User: The target is a PilZ domain-containing protein from Desulfobulbus.

Target sequence: MDKRQYPRIKVRNMHIDVSDGIGACSGTVHDISRSGLCLFDLPARVGRKSASYTVVVSHGDRLFKFRVRPRWQTADRLYKRMGVEIADPPARWRDYVHALEPVARRNG

Starting nanobody, numbered sequentially: QVQLQESGGGLVQPGGSLRLSCAASGTNIFLFMTGWYRQAPGKERELVASISASGRTYYAESVEGRFTISRDNVKNTLYLQMNSLKPEDTAMYYCRDFLNDSWGQGTQVTVSS

Co-folded model of the target and the binder:
């Protein structure tokens, strides 16, 4: 079975709250897929001590709660950025993201 | 054992005010996001307001400017101050602890003349 990549969709006004089990912080969501998120504006301490995090993603009147695993991170001069994979994405999340994806132009 | 107990609901005239309380035990409500939902008869439960651990708040458009969410760390209690109440605000109100996916039993708010 071939690897499958879901489309990444840039978003606006989407926010995330992250818990590492000790405390919590907030950031913004730059882009999303059915299985992952790219996070901006995080404090430097996020992603250093935990293998997974509990998050709540908010966009308009929608909230989505799930666990994520860090896959990559990089420091910007002003922010920390982090790519995360969603552990067991809820159907509500997958359907929400799918509705935002570009419509396929042909079968195949 | 996480337990959430709402109180402060009741019957009020349009334009009136109520303050709802949600007393928590078995969890610290400052650790993560908490919020208020409501459910009117025949409708799905909807988010009314939430507050993150860092204090960032969200309000549904229908209540923005009229409702205020807040917390008291000493009492481990979540509040919803509801002003300028309308008949459309009539619903069962629930608090939620997002960390543990815990819900309270609800408190009824009825706005009628």
């Amino acid at each position: 079975m071939d690897k499958r990549q879901y489309p990444r969709i840039k978003v606006r006004n989407m926010h995330i709250d992250v818990s590492d089990g000790i405390g919590a912080c907030s950031g913004t969501v730059h882009d999303i897929s059915r299985s992952g998120l790219c996070l901006f504006d995080l404090p430097a301490r996020v992603g250093r001590k935990s293998a997974s995090y509990t998050v709540v993603v908010s966009h308009g009147d929608r909230l989505f709660k799930f666990r994520v695993r860090p896959r990559w991170q990089t420091a910007d001069r002003l922010y920390k950025r982090m790519g995360v994979e969603i552990a067991d994405p809820p159907a509500r999340w997958r359907d929400y993201v799918h509705a935002l994806e570009p419509v396929a132009r042909r079968n195949g | 054992q996480v337990q959430l107990q709402e109180s402060g609901g009741g019957l009020v005239q349009p334009g009136g005010s109520l303050r709802l309380s949600c007393a928590a035990s078995g969890t610290n409500i400052f650790l993560f996001m908490t919020g208020w939902y409501r459910q009117a008869p025949g409708k799905e439960r909807e988010l009314v307001a939430s507050i993150s651990a860092s204090g960032r708040t969200y309000y549904a458009e229908s209540v923005e400017g009229r409702f205020t969410i807040s917390r008291d760390n000493v009492k481990n209690t979540l509040y919803l101050q509801m002003n300028s109440l309308k008949p459309e605000d009539t619903a069962m109100y629930y608090c939620r602890d997002f960390l543990n996916d815990s819900w309270g039993q609800g408190t009824q708010v009825t706005v009628s003349s």

Structures and outcomes are computed rather than measured, with each effect drawn from a comparison of modelled interfaces.

What does R56T in the binder's CDR2 do?

Expert: It is predicted to boost binding, and it becomes the baseline. Arg56 hydrogen-bonds to and rests against the target's His15, whereas Thr56 has no lasting contact. Meanwhile, the binder's Met33 and Ala53 gain backbone hydrogen bonds to the target's Asp17. The shorter side chain may let the loops settle closer to that strand.

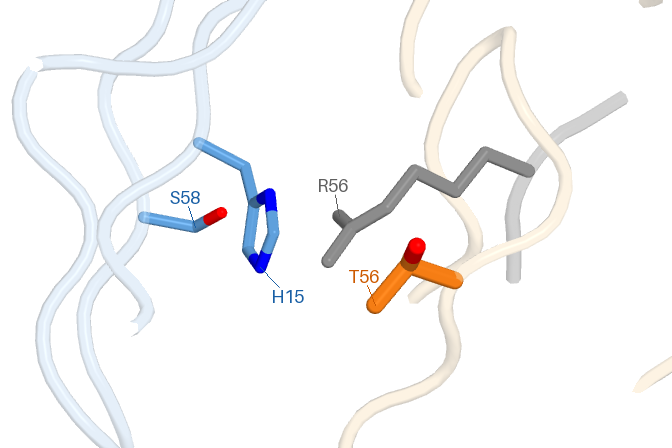
R56T near the target's His15 and Ser58, with the old side chain gray, the new one orange and target residues blue. Only one of the repeated predictions is pictured each time, with dashes for its possible hydrogen bonds; the description keeps to bonds found in a majority of the models.

User: What about Y58M, also in CDR2?

Expert: This variant scores level with the baseline and is not kept. Tyr58 lies against Asp61 in a target loop, and Met58 against neighboring Gly60. Trading one contact for another suggests that the ring is not essential here.

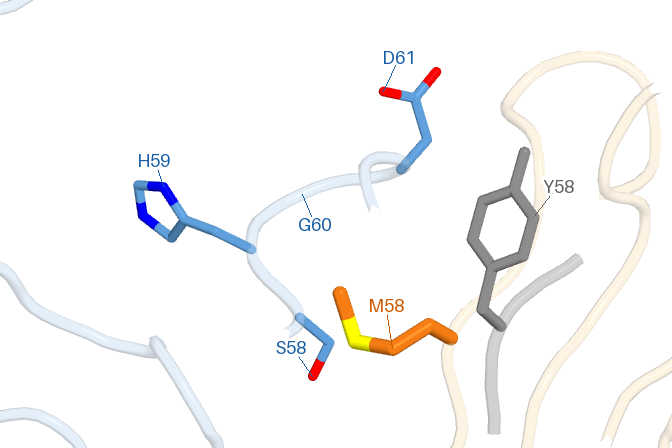
Y58M beside the target's Gly60 and Asp61.

User: And M33P in CDR1 together with A53S in CDR2?

Expert: The pair is expected to reduce affinity sharply. In the baseline, both residues make backbone hydrogen bonds to the target's Asp17, and Met33 also touches its Val56 and Leu63. The variant has no reliable modelled placement. Proline lacks a backbone NH and restricts loop shape, making it a plausible cause, but the two effects cannot be separated.

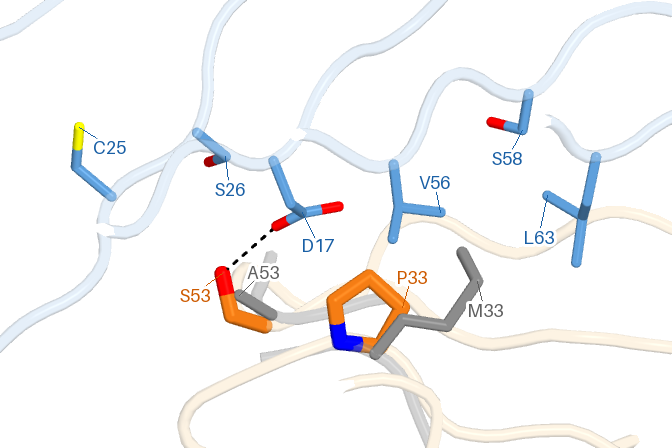
M33P and A53S with the target's Asp17, Cys25, Ser26, Val56 and Leu63.

User: How does F32Y in CDR1 fare?

Expert: It ranks far worse, and no dependable binding arrangement emerges. Phe32 covers a broad patch of target strands: Asp17, Val18, Ser19, Thr54, Val55 and Val56. Tyrosine adds only a hydroxyl, so this spot may lack either room or a hydrogen-bond partner for it.

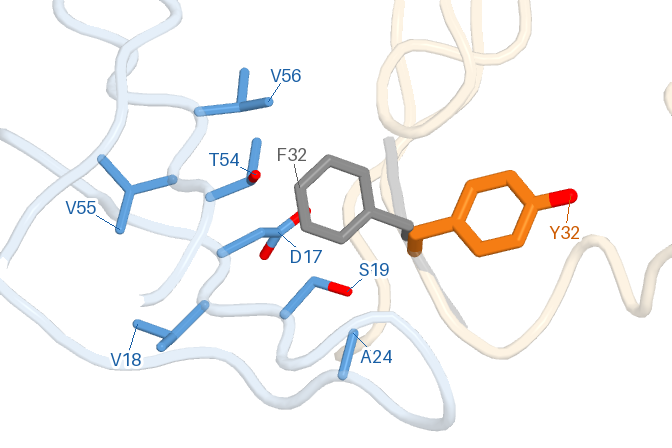
F32Y amid the target's Asp17 to Ser19 and Thr54 to Val56.

User: What if F32Y comes with R96W in CDR3?

Expert: That variant is also expected to be a much weaker binder. Arg96 sits near the target's Lys65, and tryptophan would remove that pairing of positive charges. However, the Phe32 ring is altered again and the complex cannot be modelled with confidence, so little can be learned about Trp96 itself.

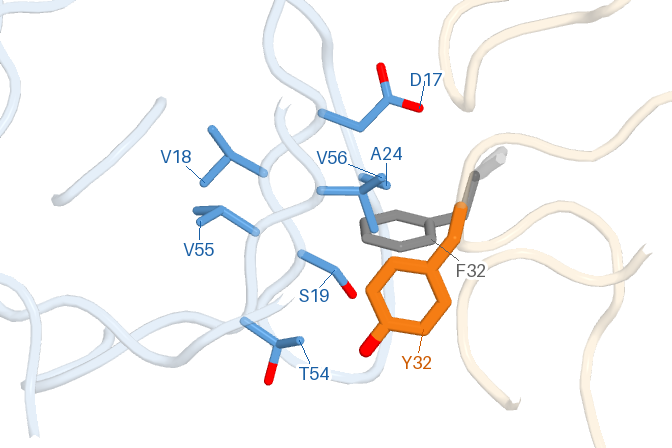
F32Y from this pair, with the target's Val18, Ser19, Thr54 and Val56.

User: What happens with F98R in CDR3?

Expert: It scores far below the baseline. Phe98 presses against the target's Val56 and Leu63 while its backbone hydrogen-bonds to the target's Lys65. With arginine, the binder's position becomes uncertain. A positive charge probably suits neither the two hydrophobic neighbors nor the lysine.

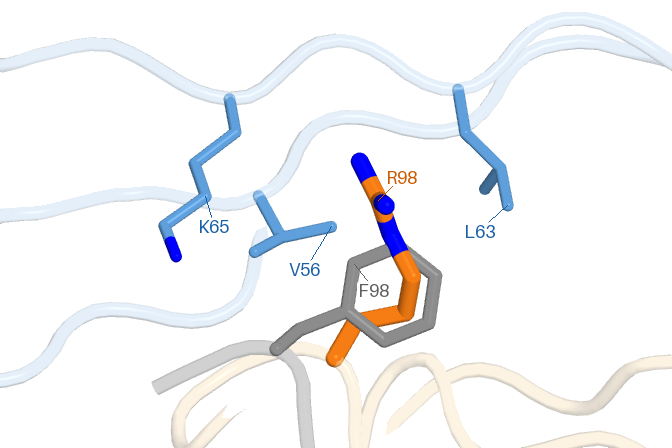
F98R facing the target's Val56, Leu63 and Lys65.

User: And F98I?

Expert: Isoleucine is predicted to diminish binding greatly, again without a trustworthy docked structure. It is hydrophobic, but shorter than phenylalanine and branched next to the backbone. It may be unable to span the target's Val56 and Leu63 as a flat ring does.

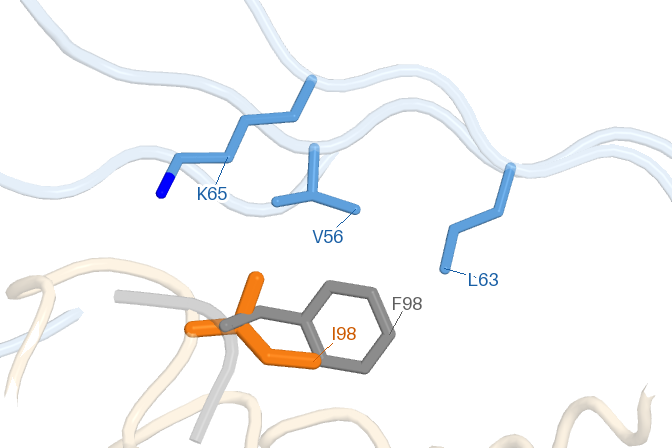
F98I next to the target's Val56, Leu63 and Lys65.

User: What does F32M do?

Expert: It ranks about the same, so Phe32 stays. Met32 keeps the contacts with the target's Asp17, Ser19, Thr54 and Val56 but loses Val18 and Val55. Elsewhere, the binder's Leu31 reaches the target's Gly23, and its Leu99 and Asp101 engage the target's Lys65, which is no longer close to the binder's Arg96. These shifts may offset the smaller footprint of a flexible, nonpolar chain.

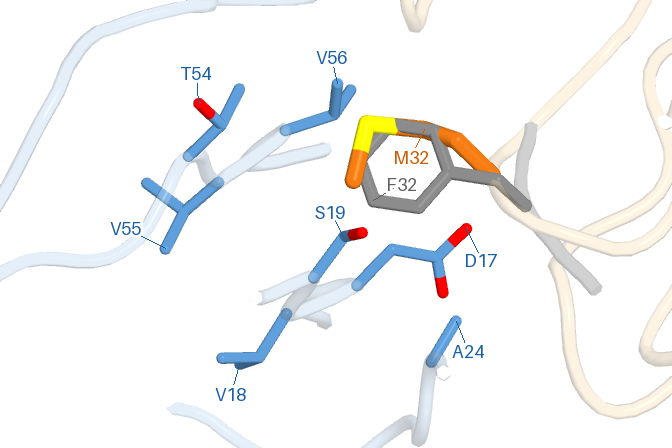
F32M with the target's Asp17, Ser19, Thr54 and Val56.

User: And F32N?

Expert: A large drop in affinity is expected, and the model finds no convincing fit. Asparagine is small and polar, so it probably cannot cover the strand surface under Phe32. Taken with tyrosine and methionine, this suggests a need for nonpolar bulk.

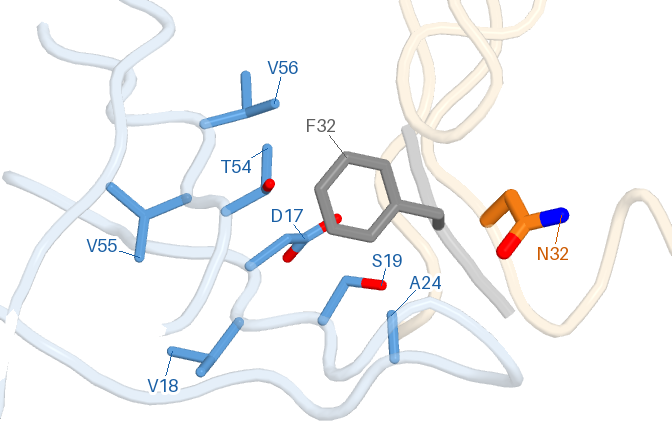
F32N over the target's Asp17 to Ser19 and Thr54 to Val56.

User: How about F98V?

Expert: It ranks worse than the baseline, with the binder's placement left unresolved. Like isoleucine, valine is short and branched, and it likely cannot replace the ring's contact with the target's Val56 and Leu63.

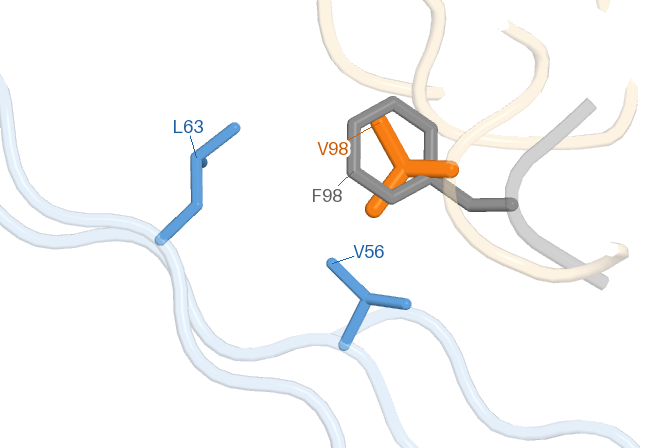
F98V near the target's Val56 and Leu63.

User: And F98W?

Expert: This substitution is expected to enhance affinity and is carried forward. Trp98 retains the contacts with the target's Val56 and Leu63 and the backbone hydrogen bond to its Lys65. That lysine also gains a hydrogen bond from the binder's Leu99 backbone and a contact with Asp101, and it no longer lies near Arg96. Framework residue Leu47 now touches the target's Asp61. The larger ring may fill the hydrophobic patch more fully and seat CDR3 better.

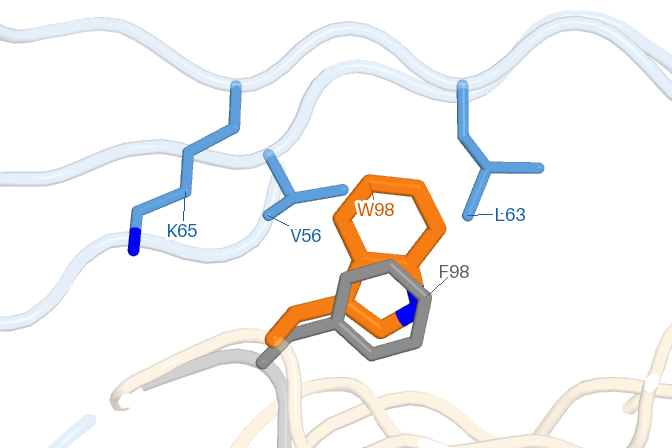
F98W against the target's Val56, Leu63 and Lys65.

User: What about F32Y with L99V in CDR3?

Expert: The variant scores far below the new baseline and yields no credible complex. Before the change, Phe32 covers the target's strands and the Leu99 backbone bonds to the target's Lys65. Tyr32 is the likelier cause, given its earlier result alone, but the effect of Val99 is not isolated.

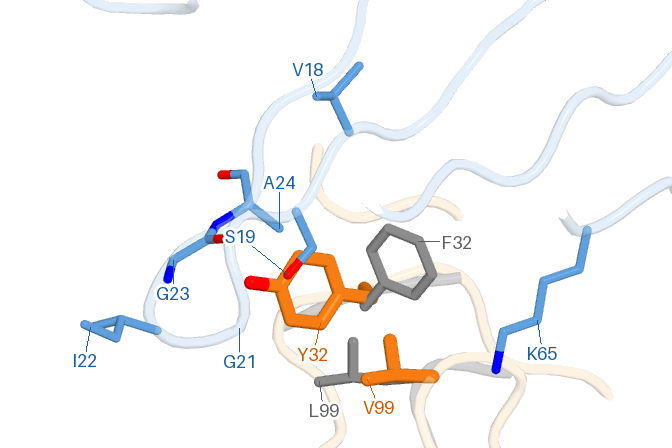
F32Y and L99V laid onto the baseline's pose, with the target's Val18, Ser19, Ala24 and Lys65.

User: What does T34V in CDR1 do?

Expert: It is predicted to diminish binding severely. Neither Thr34 nor Val34 makes steady contact with the target, yet other interactions disappear: binder Met33 with target Leu63, binder Leu47 with target Asp61, and the backbone hydrogen bond from binder Ser54 to target Ser26. The binder's Arg96 also returns to the vicinity of the target's Lys65. Valine resembles threonine in shape, so the missing hydroxyl may help hold the binder's loops in place.

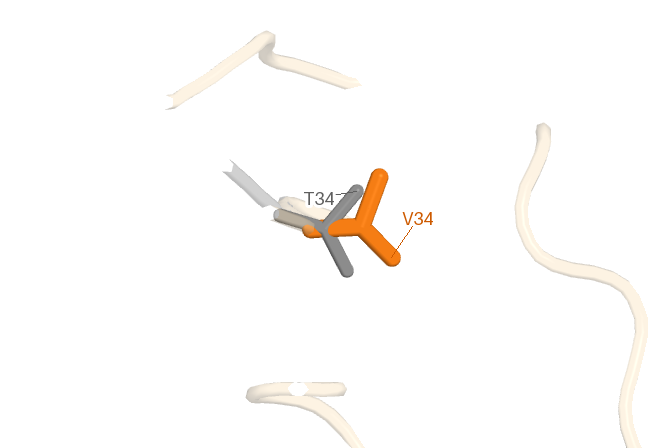
T34V, with no target residue close enough to be drawn.

User: And L99Y?

Expert: Predicted binding is essentially unchanged, so Leu99 remains. Tyr99 preserves the backbone hydrogen bond to the target's Lys65 and adds contacts with its Ser19, Gly21 and Thr54. The contacts do not explain why this extra coverage brings no gain.

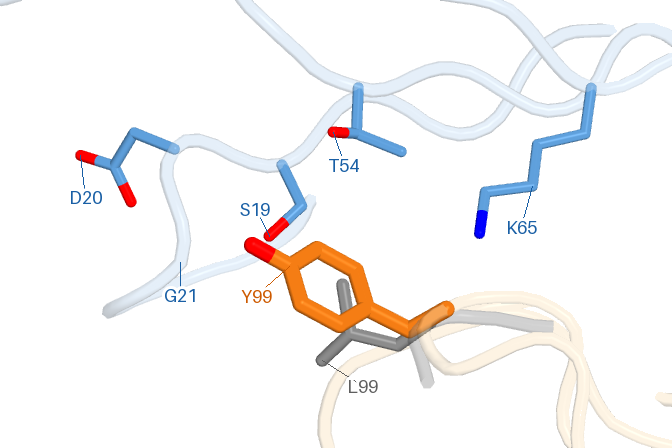
L99Y with the target's Ser19, Gly21, Thr54 and Lys65.

User: What about N28I in CDR1 together with T56R?

Expert: This variant is expected to be a stronger binder, and both substitutions enter the baseline. Position 28 has no persistent target contact as asparagine or isoleucine. Arg56, the original residue, restores the hydrogen bond and packing with the target's His15 that Thr56 lacks. Since removing this arginine ranked better earlier, its value may depend on the surrounding sequence, and neither substitution can take the credit alone.

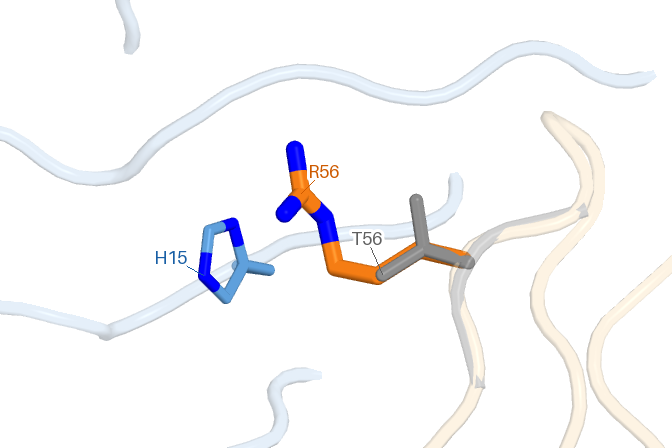
T56R beside the target's His15.

User: How does L31V in CDR1 fare?

Expert: It scores on a par with the baseline and is not adopted. Leu31 only grazes the target's Ala24, and Val31 brushes Ile22 and Ala24. With such light contact, shortening the side chain probably matters little.

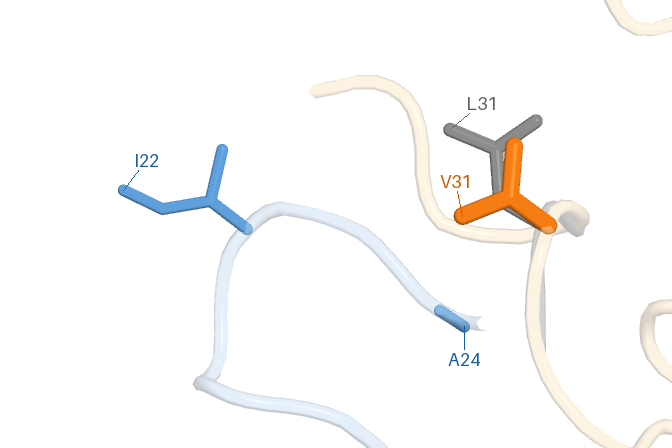
L31V near the target's Ile22 and Ala24.

User: And A53W?

Expert: It is expected to reduce affinity, so Ala53 stays. Trp53 keeps alanine's backbone hydrogen bond to the target's Asp17 and its contacts with Ala24 and Cys25, and adds a hydrogen bond to the Ala24 backbone. However, the binder's Met33 loses its packing against Asp17, and its Ser54 loses a hydrogen bond to the target's Ser26. The bulky ring may displace these neighbors.

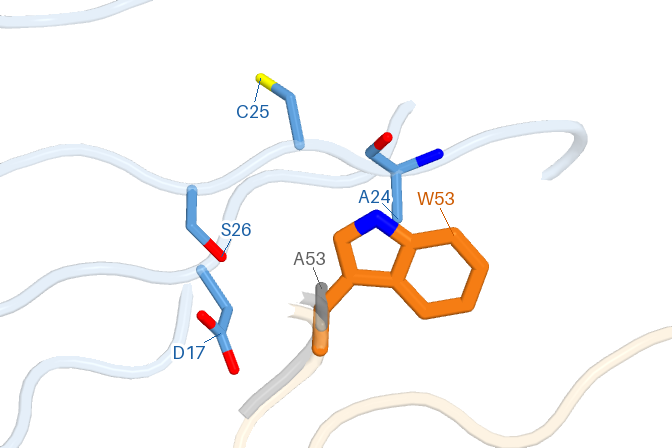
A53W with the target's Asp17, Ala24, Cys25 and Ser26.

User: Which design is best overall?

Expert: The one carrying N28I and F98W, with Arg56 back in place. It ranks far better than the start, and its modelled interface is moderately confident.

Final sequence: QVQLQESGGGLVQPGGSLRLSCAASGTIIFLFMTGWYRQAPGKERELVASISASGRTYYAESVEGRFTISRDNVKNTLYLQMNSLKPEDTAMYYCRDWLNDSWGQGTQVTVSS

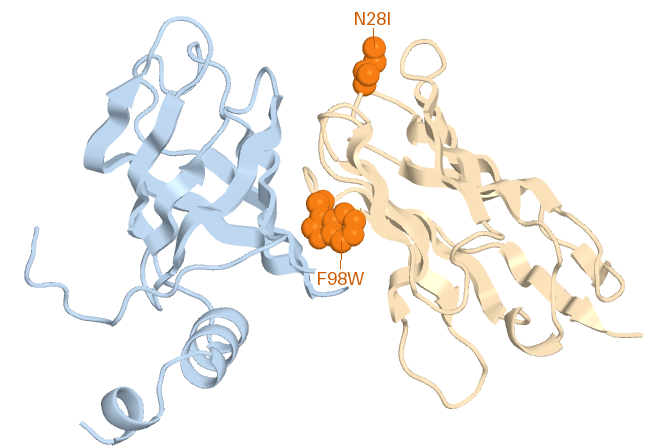
The whole final complex, with the target pale blue, the binder pale orange and side chains that differ from the start as orange spheres.

User: What does this target want from a binder?

Expert: The predictions favor two hydrophobic anchors. Binder position 32 covers the target's strands around Val18 and Val56, and suits phenylalanine or methionine. Position 98 meets the target's Val56 and Leu63 and needs an aromatic ring, with tryptophan ranking best.

Around these, the favored design ties Met33 and a small Ala53 to the target's Asp17 through backbone hydrogen bonds, and bonds Ser54 to the target's Ser26. It engages the target's Lys65 with the backbones of residues 98 and 99 and a salt bridge from Asp101. Binder positions 31, 58 and 99 tolerate some change, while the benefit of Arg56 on the target's His15 remains uncertain.

The predictions argue against tyrosine or asparagine at binder position 32, arginine or short branched side chains at 98, tryptophan at 53, and Pro33 paired with Ser53. They also favor keeping Thr34, even though it makes no steady contact with the target.